Mutating a minibinder against a Cytophagales peroxiredoxin family protein

The starting design is a 71-residue helical minibinder that meets its target, a peroxiredoxin family protein from Cytophagales, through its second and third helices and the loop between them.

Target sequence: MLADKRKITIHRRGQANVDGQTIQLSELKGKYTLIEFWASWCGPCRAFNPELVELYNDQGFEILGVSLDSNKEKWEKAIEKDGLTWPNVSDLKGDNNEAAMIYGVRDIPDNFLIDENGIIIDRFIRGEKLQMRLKQLFNEKDGL

Starting binder: RLEVPLSPDMTGREAVEAIVAEFIRKYPELREEGEKLLRDFEEYGIDLDEFNASQLRNRIRYLERVVEENQ

Here is the predicted structure of the unmutated complex.
């Protein structure tokens, strides 16, 4: 468990989507954002994608995919095959992805759940834990 | 740590299989996690023969994290 929470600040440079458009984290305006580090060649990442798609369609949170691919064609094909409709970016530098290095991502899958102020509130959260966490967070938003 | 005897003559498939075999040998209680890694490559059409050294090291680090999370 981290001793101190870190604020994510990738806003200055961003990375490009498959169409070459630069997307910065600050452009995502949701209450909660999941930053998902993955790659087309990462089997466990791919196995997680269908669950993310289902949750994304059911919940009002944002996702930013950050790919450790170095081959654009394989990255694009994996996005299409897995049905990933959220913003997806990469600098195509593989393990040397600059975002991955900044946030200390040494292997994938990995992710960070951040709040609207950019504060990391969970790390490497998936499956039932992610589903329950999102329900809790949105229940708090509803003011119950 | 996983210390896997890899050689330059190995295909990417042979290297990944060697990595998983050593993982299972050292941590037999995590056999399913290692076998699932191999199954995922087939399920998602990942061409193991195109794996490079960086991708292999990433997979080794991943399996080491699986060990840490289960200890």
């Amino acid at each position: 468990m981290l001793a101190d929470k870190r604020k994510i600040t990738i806003h200055r440079r961003g990375q490009a989507n498959v169409d070459g458009q630069t997307i910065q984290l600050s452009e995502l305006k949701g209450k909660y954002t999941l930053i998902e580090f993955w790659a087309s060649w990462c089997g466990p990442c791919r196995a997680f994608n269908p669950e993310l798609v289902e949750l994304y369609n059911d919940q009002g949170f944002e996702i930013l995919g950050v790919s450790l691919d170095s081959n654009k064609e394989k990255w694009e094909k994996a996005i299409e095959k897995d049905g990933l409709t959220w913003p997806n970016v990469s600098d195509l530098k593989g393990d040397n992805n600059e975002a991955a290095m900044i946030y200390g991502v040494r292997d994938i899958p990995d992710n960070f759940l951040i709040d609207e102020n950019g504060i990391i509130i969970d790390r490497f959260i998936r499956g039932e834990k992610l589903q329950m966490r999102l329900k809790q967070l949105f229940n708090e938003k509803d003011g119950l | 740590r996983l210390e896997v005897p890899l050689s330059p003559d190995m295909t990417g498939r042979e290297a990944v299989e060697a990595i998983v075999a050593e993982f299972i040998r050292k941590y037999p209680e995590l056999r399913e996690e290692g076998e699932k890694l191999l199954r995922d490559f087939e399920e998602y059409g990942i061409d193991l023969d195109e794996f490079n050294a960086s991708q292999l090291r990433n997979r080794i680090r991943y399996l080491e994290r699986v060990v840490e999370e289960n200890q």

The binder's second helix lies along target Gly43, Pro44, Arg46 and Ala47. Its loop and third helix gather around target Trp41, and that helix also meets target Asp95 and the stretch from Arg106 to Pro109. All structures and binding effects here are computed and still await experimental testing. Each mutant alters the binder and is compared with the template, the best design so far.

Q: What is the predicted binding consequence of Tyr44Asn?

A: Greatly reduced binding. Binder Tyr44, in the second helix, rests against target Arg46 and Ala47, and with asparagine the complex cannot be placed reliably. The short amide probably cannot cover the surface that the ring does.

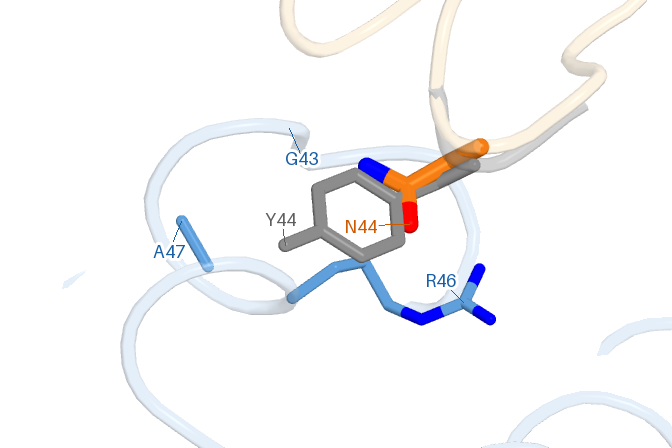
Tyr44Asn overlaid on the template's pose near target Gly43, Arg46 and Ala47, with the old side chain gray, the new one orange and target residues blue. Dashes in these pictures mark polar contacts in a single prediction; the text goes by what most predictions agree on, which may be fewer bonds.

Q: True or false: Glu3Thr would cost the binder some of its binding?

A: False; predicted binding is retained. Neither residue makes lasting contact with the target from this loop near the binder's N-terminus. With no gain, the template keeps glutamate.

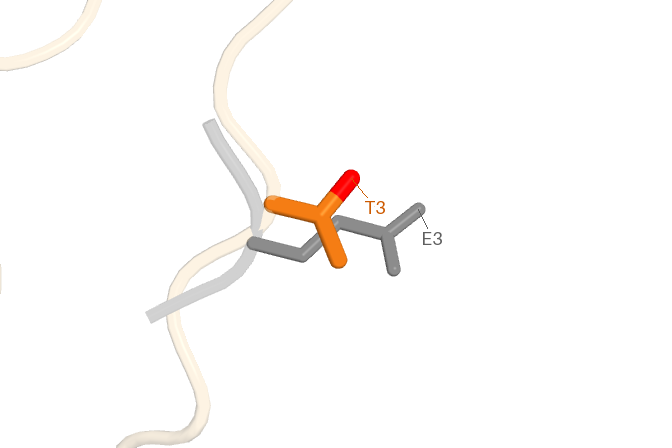
Glu3Thr, with no target residue close enough to show.

Q: How does Ile46Ala alter the way the binder recognises the target?

A: Modelled recognition worsens. Binder Ile46, in the connecting loop, leans on target Trp41, while the alanine mutant has no dependable pose. A lone methyl group likely leaves a gap beside the indole ring.

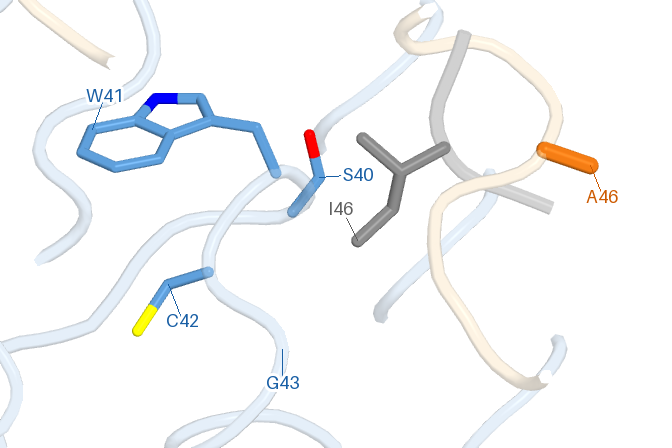
Ile46Ala beside target Ser40, Trp41, Cys42 and Gly43.

Q: Does Arg65Thr improve complementarity at the interface?

A: No, predicted binding worsens sharply. From the third helix, binder Arg65 forms a salt bridge with target Asp107, hydrogen bonds to the Pro109 backbone and lies against Phe124. Threonine has neither the charge nor the reach for this, which may be why its placement is uncertain.

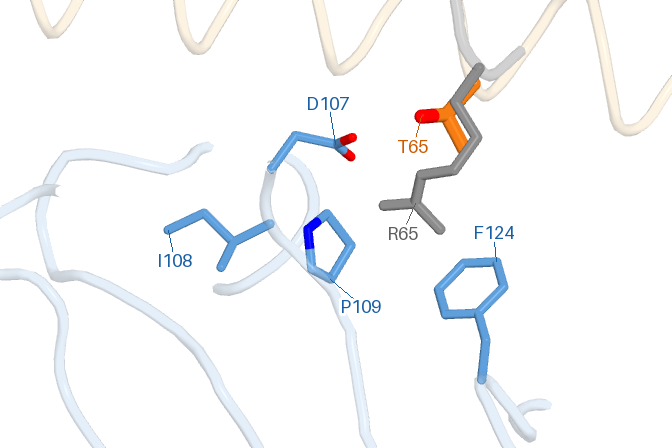
Arg65Thr overlaid on the template's pose near target Asp107, Pro109 and Phe124.

Q: What is the verdict on Glu50Trp: tighter, looser or the same?

A: Much looser, by prediction. Binder Glu50, in the connecting loop, pairs with target Lys74. Tryptophan replaces that negative charge with a bulky neutral ring, and no clear binding arrangement emerges. Losing the salt bridge is a plausible cause.

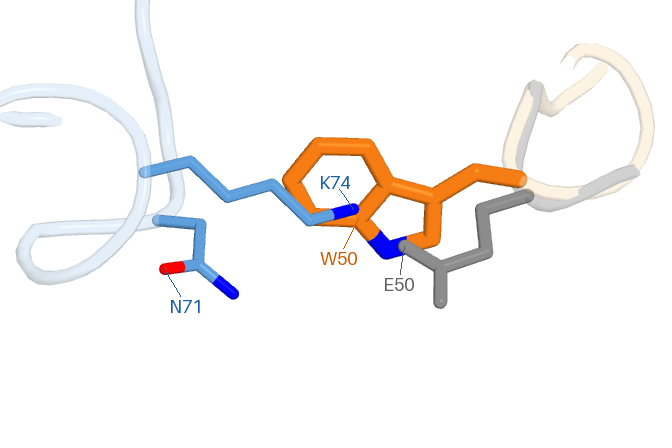
Glu50Trp overlaid on the template's pose near target Asn71 and Lys74.

Q: If you tried Tyr44Gln, what outcome would you anticipate?

A: A steep decline in computed binding. Glutamine is longer than asparagine, yet it too leaves the pose unresolved. Together they suggest that target Arg46 and Ala47 need a broad ring to lie against, and that a polar tip is not enough.

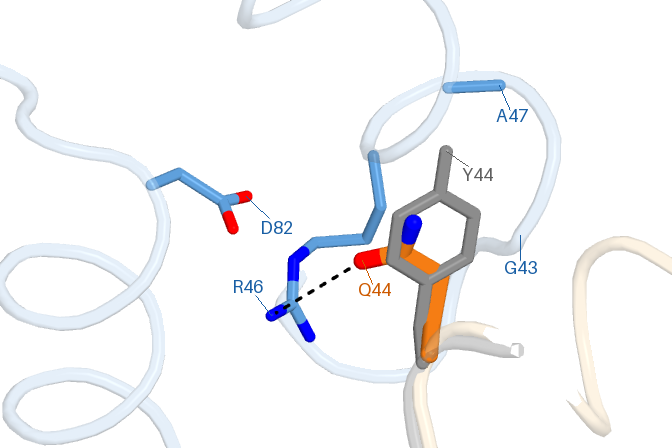
Tyr44Gln near target Gly43, Arg46, Ala47 and Asp82.

Q: What does Tyr62Ile mean for binding?

A: Predicted binding drops heavily. Binder Tyr62, in the third helix, spans target Pro44, Asp107 and Pro109, whereas the isoleucine mutant cannot be positioned with confidence. Aromatic rings pack well against prolines, and a shorter, branched chain probably cannot bridge these two.

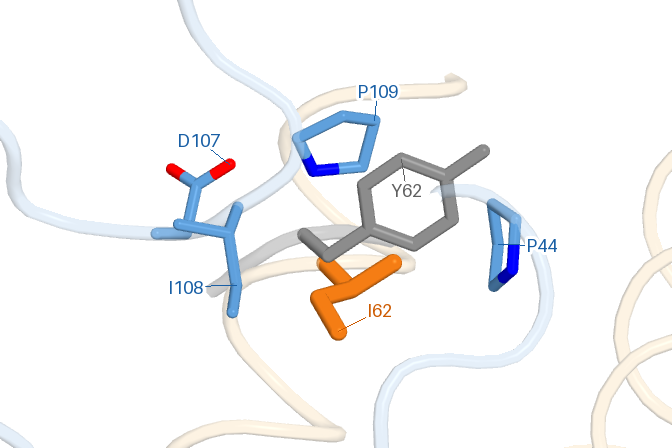
Tyr62Ile overlaid on the template's pose near target Pro44, Asp107 and Pro109.

Q: True or false: Arg61Ala would weaken binding?

A: True, some predicted binding is lost. Binder Arg61, in the third helix, forms a salt bridge with target Asp95 and hydrogen bonds to the Arg106 backbone. Alanine keeps only the packing against target Asp107, although binder Ser54 now packs against Asp95. The polar bonds seem to outweigh any repulsion between the two arginines.

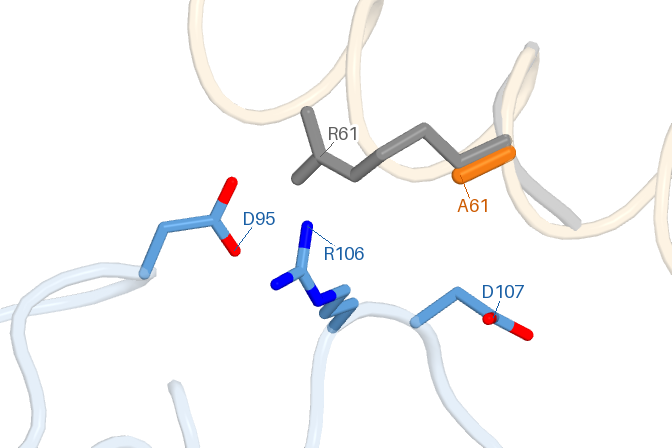
Arg61Ala near target Asp95, Arg106 and Asp107.

Q: How does Val20Ile affect recognition of the target?

A: Modelled recognition improves, and this mutant becomes the template. Neither valine nor isoleucine at this first-helix position touches the target consistently, so contacts do not explain the gain. The extra carbon may improve packing within the binder.

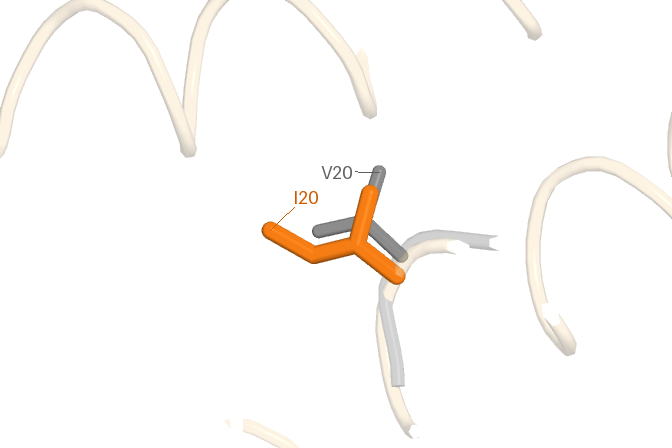
Val20Ile, with no target residue near enough to be drawn.

Q: Does Phe51Leu make the interface more complementary?

A: No, computed binding is far weaker. Binder Phe51, in the connecting loop, sits against target Trp41, which leucine only grazes. Hydrophobicity alone appears insufficient without the reach and flat surface of the ring.

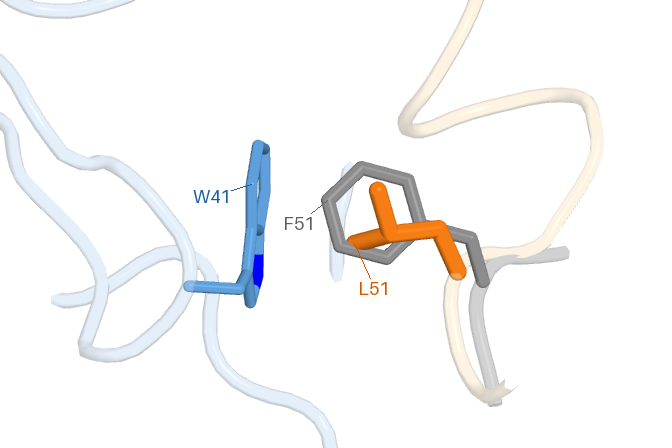
Phe51Leu beside target Trp41.

Q: Is binding tighter, looser or the same with Ile46Phe?

A: Far looser, as modelled. Isoleucine's packing against target Trp41 gives way to an uncertain pose. Since alanine also loses ground, the site seems sensitive to size in both directions, with phenylalanine probably crowding it.

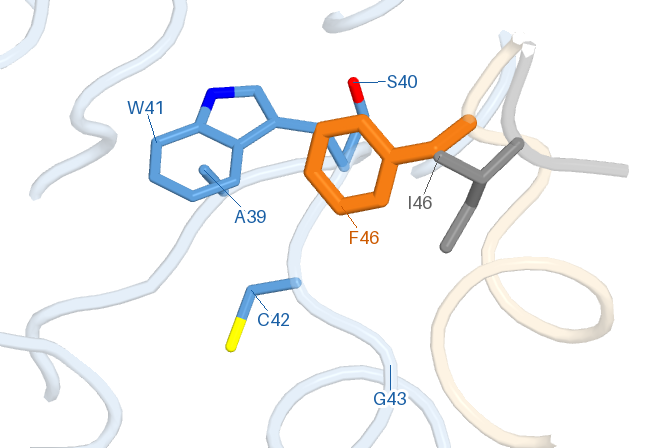
Ile46Phe overlaid on the template's pose near target Ser40, Trp41, Cys42 and Gly43.

Q: What would you anticipate from Tyr62Val?

A: A large predicted decline. Like isoleucine, valine yields no trustworthy pose in place of tyrosine's contacts with target Pro44, Asp107 and Pro109. Both lack the ring, and both branch next to the backbone, which may also suit the helix poorly.

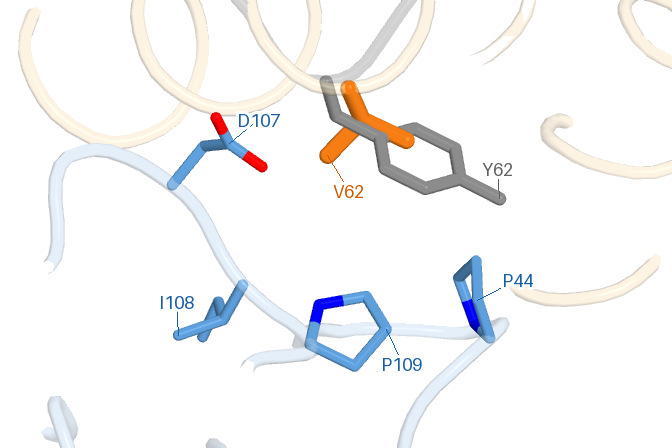
Tyr62Val overlaid on the template's pose near target Pro44, Asp107 and Pro109.

Q: What is the consequence of Phe41Trp for binding?

A: Predicted binding is much reduced. Binder Phe41, in the second helix, only brushes target Trp41. A larger ring might seem a way to add contact, but the mutant has no well-defined pose, perhaps because there is too little room.

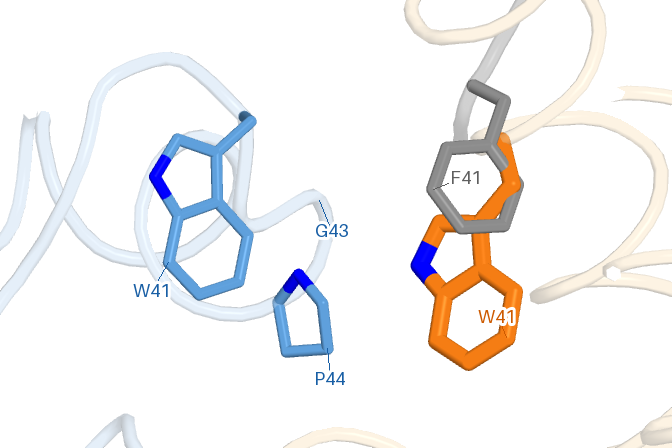
Phe41Trp overlaid on the template's pose near target Trp41, Gly43 and Pro44.

Q: True or false: Phe41His would cost the binder some of its binding?

A: False; it is predicted to gain binding and becomes the template. Where phenylalanine hardly makes contact, histidine hydrogen bonds to the backbone of target Trp41 and Gly43 and packs against Gly43. A compact polar ring seems to suit this exposed backbone better than a larger, greasier one.

Elsewhere, binder Asp40 gains packing on target Pro44, binder Tyr44 bonds to the backbone of target Arg46, and binder Arg65 reaches target Asp110. Binder Arg59 loses its packing against target Trp41.

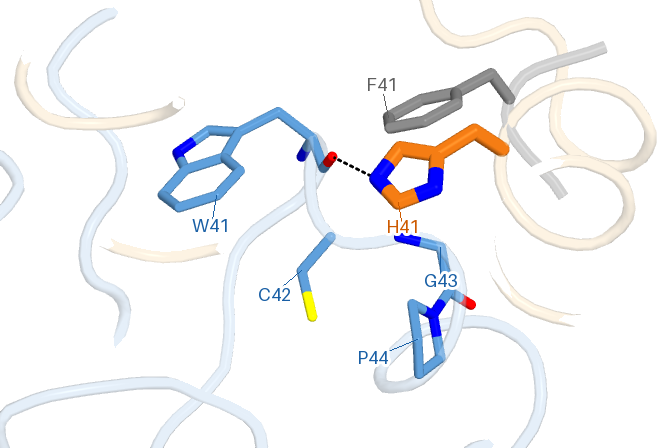
Phe41His near target Trp41, Cys42, Gly43 and Pro44.

Q: How does Leu37His change recognition of the target?

A: Computed recognition improves, and the mutation joins Val20Ile + Phe41His in the template. Both residues lie against target Pro44 from the second helix. Binder Tyr62 adds contact with target Ile108, while binder His41 gives up its bond to the backbone of target Trp41. A flat ring may fit the proline better, though these small shifts do not settle the cause.

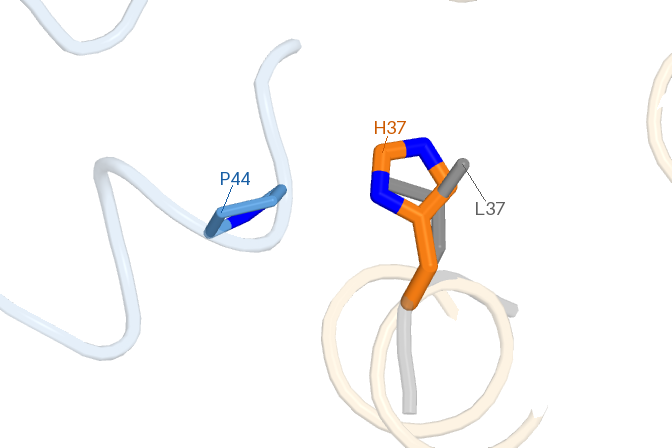
Leu37His beside target Pro44.

Q: Does Gln55Glu improve the fit to the target?

A: No, predicted binding worsens greatly. Both side chains pack against target Trp41 from the third helix, so the contacts offer no explanation. Their shapes are nearly identical, which suggests a cost for placing negative charge beside the indole.

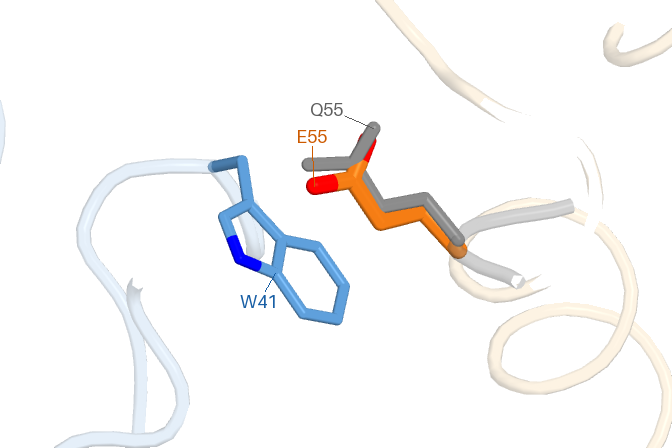
Gln55Glu beside target Trp41.

Q: Tighter, looser or the same: what does Arg59Lys give?

A: Much looser predicted binding. Binder Arg59, in the third helix, hydrogen bonds to the backbone of target Ile108, whereas lysine merely skims target Pro44. Binder Asp40 also loses contact with target Pro44 and Ala47, and binder His41 loses its bond to target Gly43. Since the charge is unchanged, arginine's reach and bonding geometry probably matter, and may help seat the neighbouring helix.

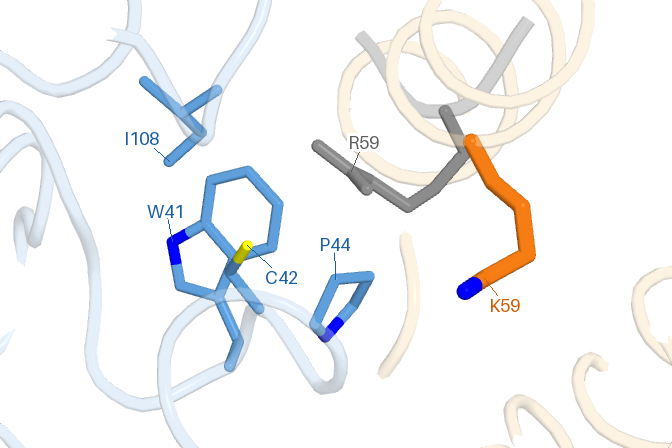
Arg59Lys near target Trp41, Cys42, Pro44 and Ile108.

Q: If you tried Phe51Asn, what would you expect?

A: A major decline in modelled binding. Asparagine makes no lasting contact where phenylalanine meets target Trp41. Binder Arg59 switches its backbone bond from target Ile108 to Trp41, binder Asn58 loses its bond to target Asp95, and binder Asp40 leaves target Pro44. Taken with the leucine result, this suggests the ring helps hold the wider interface in position.

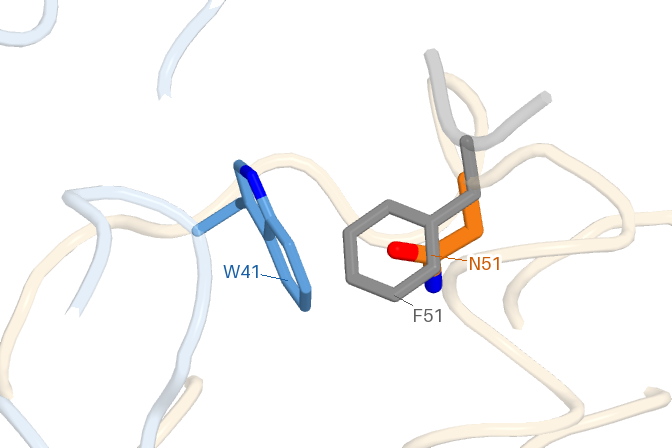
Phe51Asn beside target Trp41.

Q: What is the binding consequence of Glu50Ile?

A: Severely reduced binding is predicted. Isoleucine cannot form the salt bridge to target Lys74, and the pose becomes uncertain. Two hydrophobic replacements of different size fare similarly, pointing to a need for the acidic group, although effects on loop shape cannot be excluded.

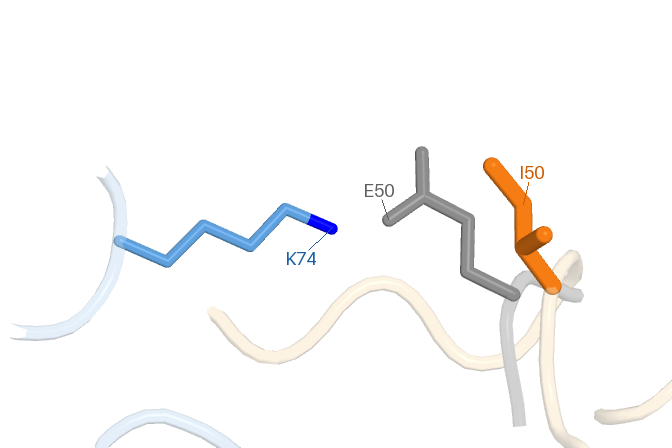
Glu50Ile overlaid on the template's pose near target Lys74.

The best design overall carries Val20Ile + Leu37His + Phe41His. It is predicted to bind far better than the starting design, and its interface is modelled with confidence.

Final binder: RLEVPLSPDMTGREAVEAIIAEFIRKYPELREEGEKHLRDHEEYGIDLDEFNASQLRNRIRYLERVVEENQ

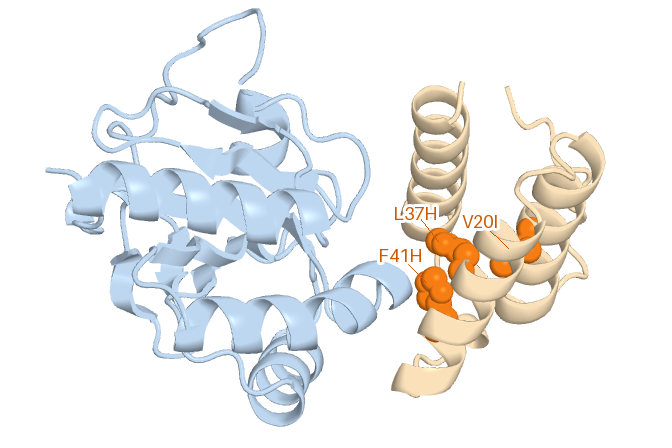
The final complex, with the target pale blue, the binder pale orange and the side chains that differ from the start as orange spheres.

Q: What does this target want from a binder?

A: Around target Trp41, the predictions favour a close-fitting set of binder side chains: a medium aliphatic at Ile46, an aromatic at Phe51 and a neutral amide at Gln55. They favour tyrosine at binder position 44, over target Arg46 and Ala47, and at 62, across target Pro44 and Pro109. Histidine is preferred at binder 37, against target Pro44, and at 41, where it bonds to the target's Gly43 backbone. Away from the interface, isoleucine is preferred to valine at binder 20.

The favoured polar pairings are binder Glu50 with target Lys74, binder Arg59 with the target's Ile108 backbone, binder Arg61 with target Asp95, and binder Arg65 with target Asp107 and Asp110. Binder Asp40, Ser54 and Asn58 also lie in the interface, but no mutant tests them.

The predictions argue against replacing the binder's rings at 44, 51 and 62 with smaller non-aromatic side chains, enlarging 41, or shrinking or enlarging 46. They also disfavour a hydrophobic residue at 50, an acid at 55, and shortening the interface arginines, even to lysine at 59.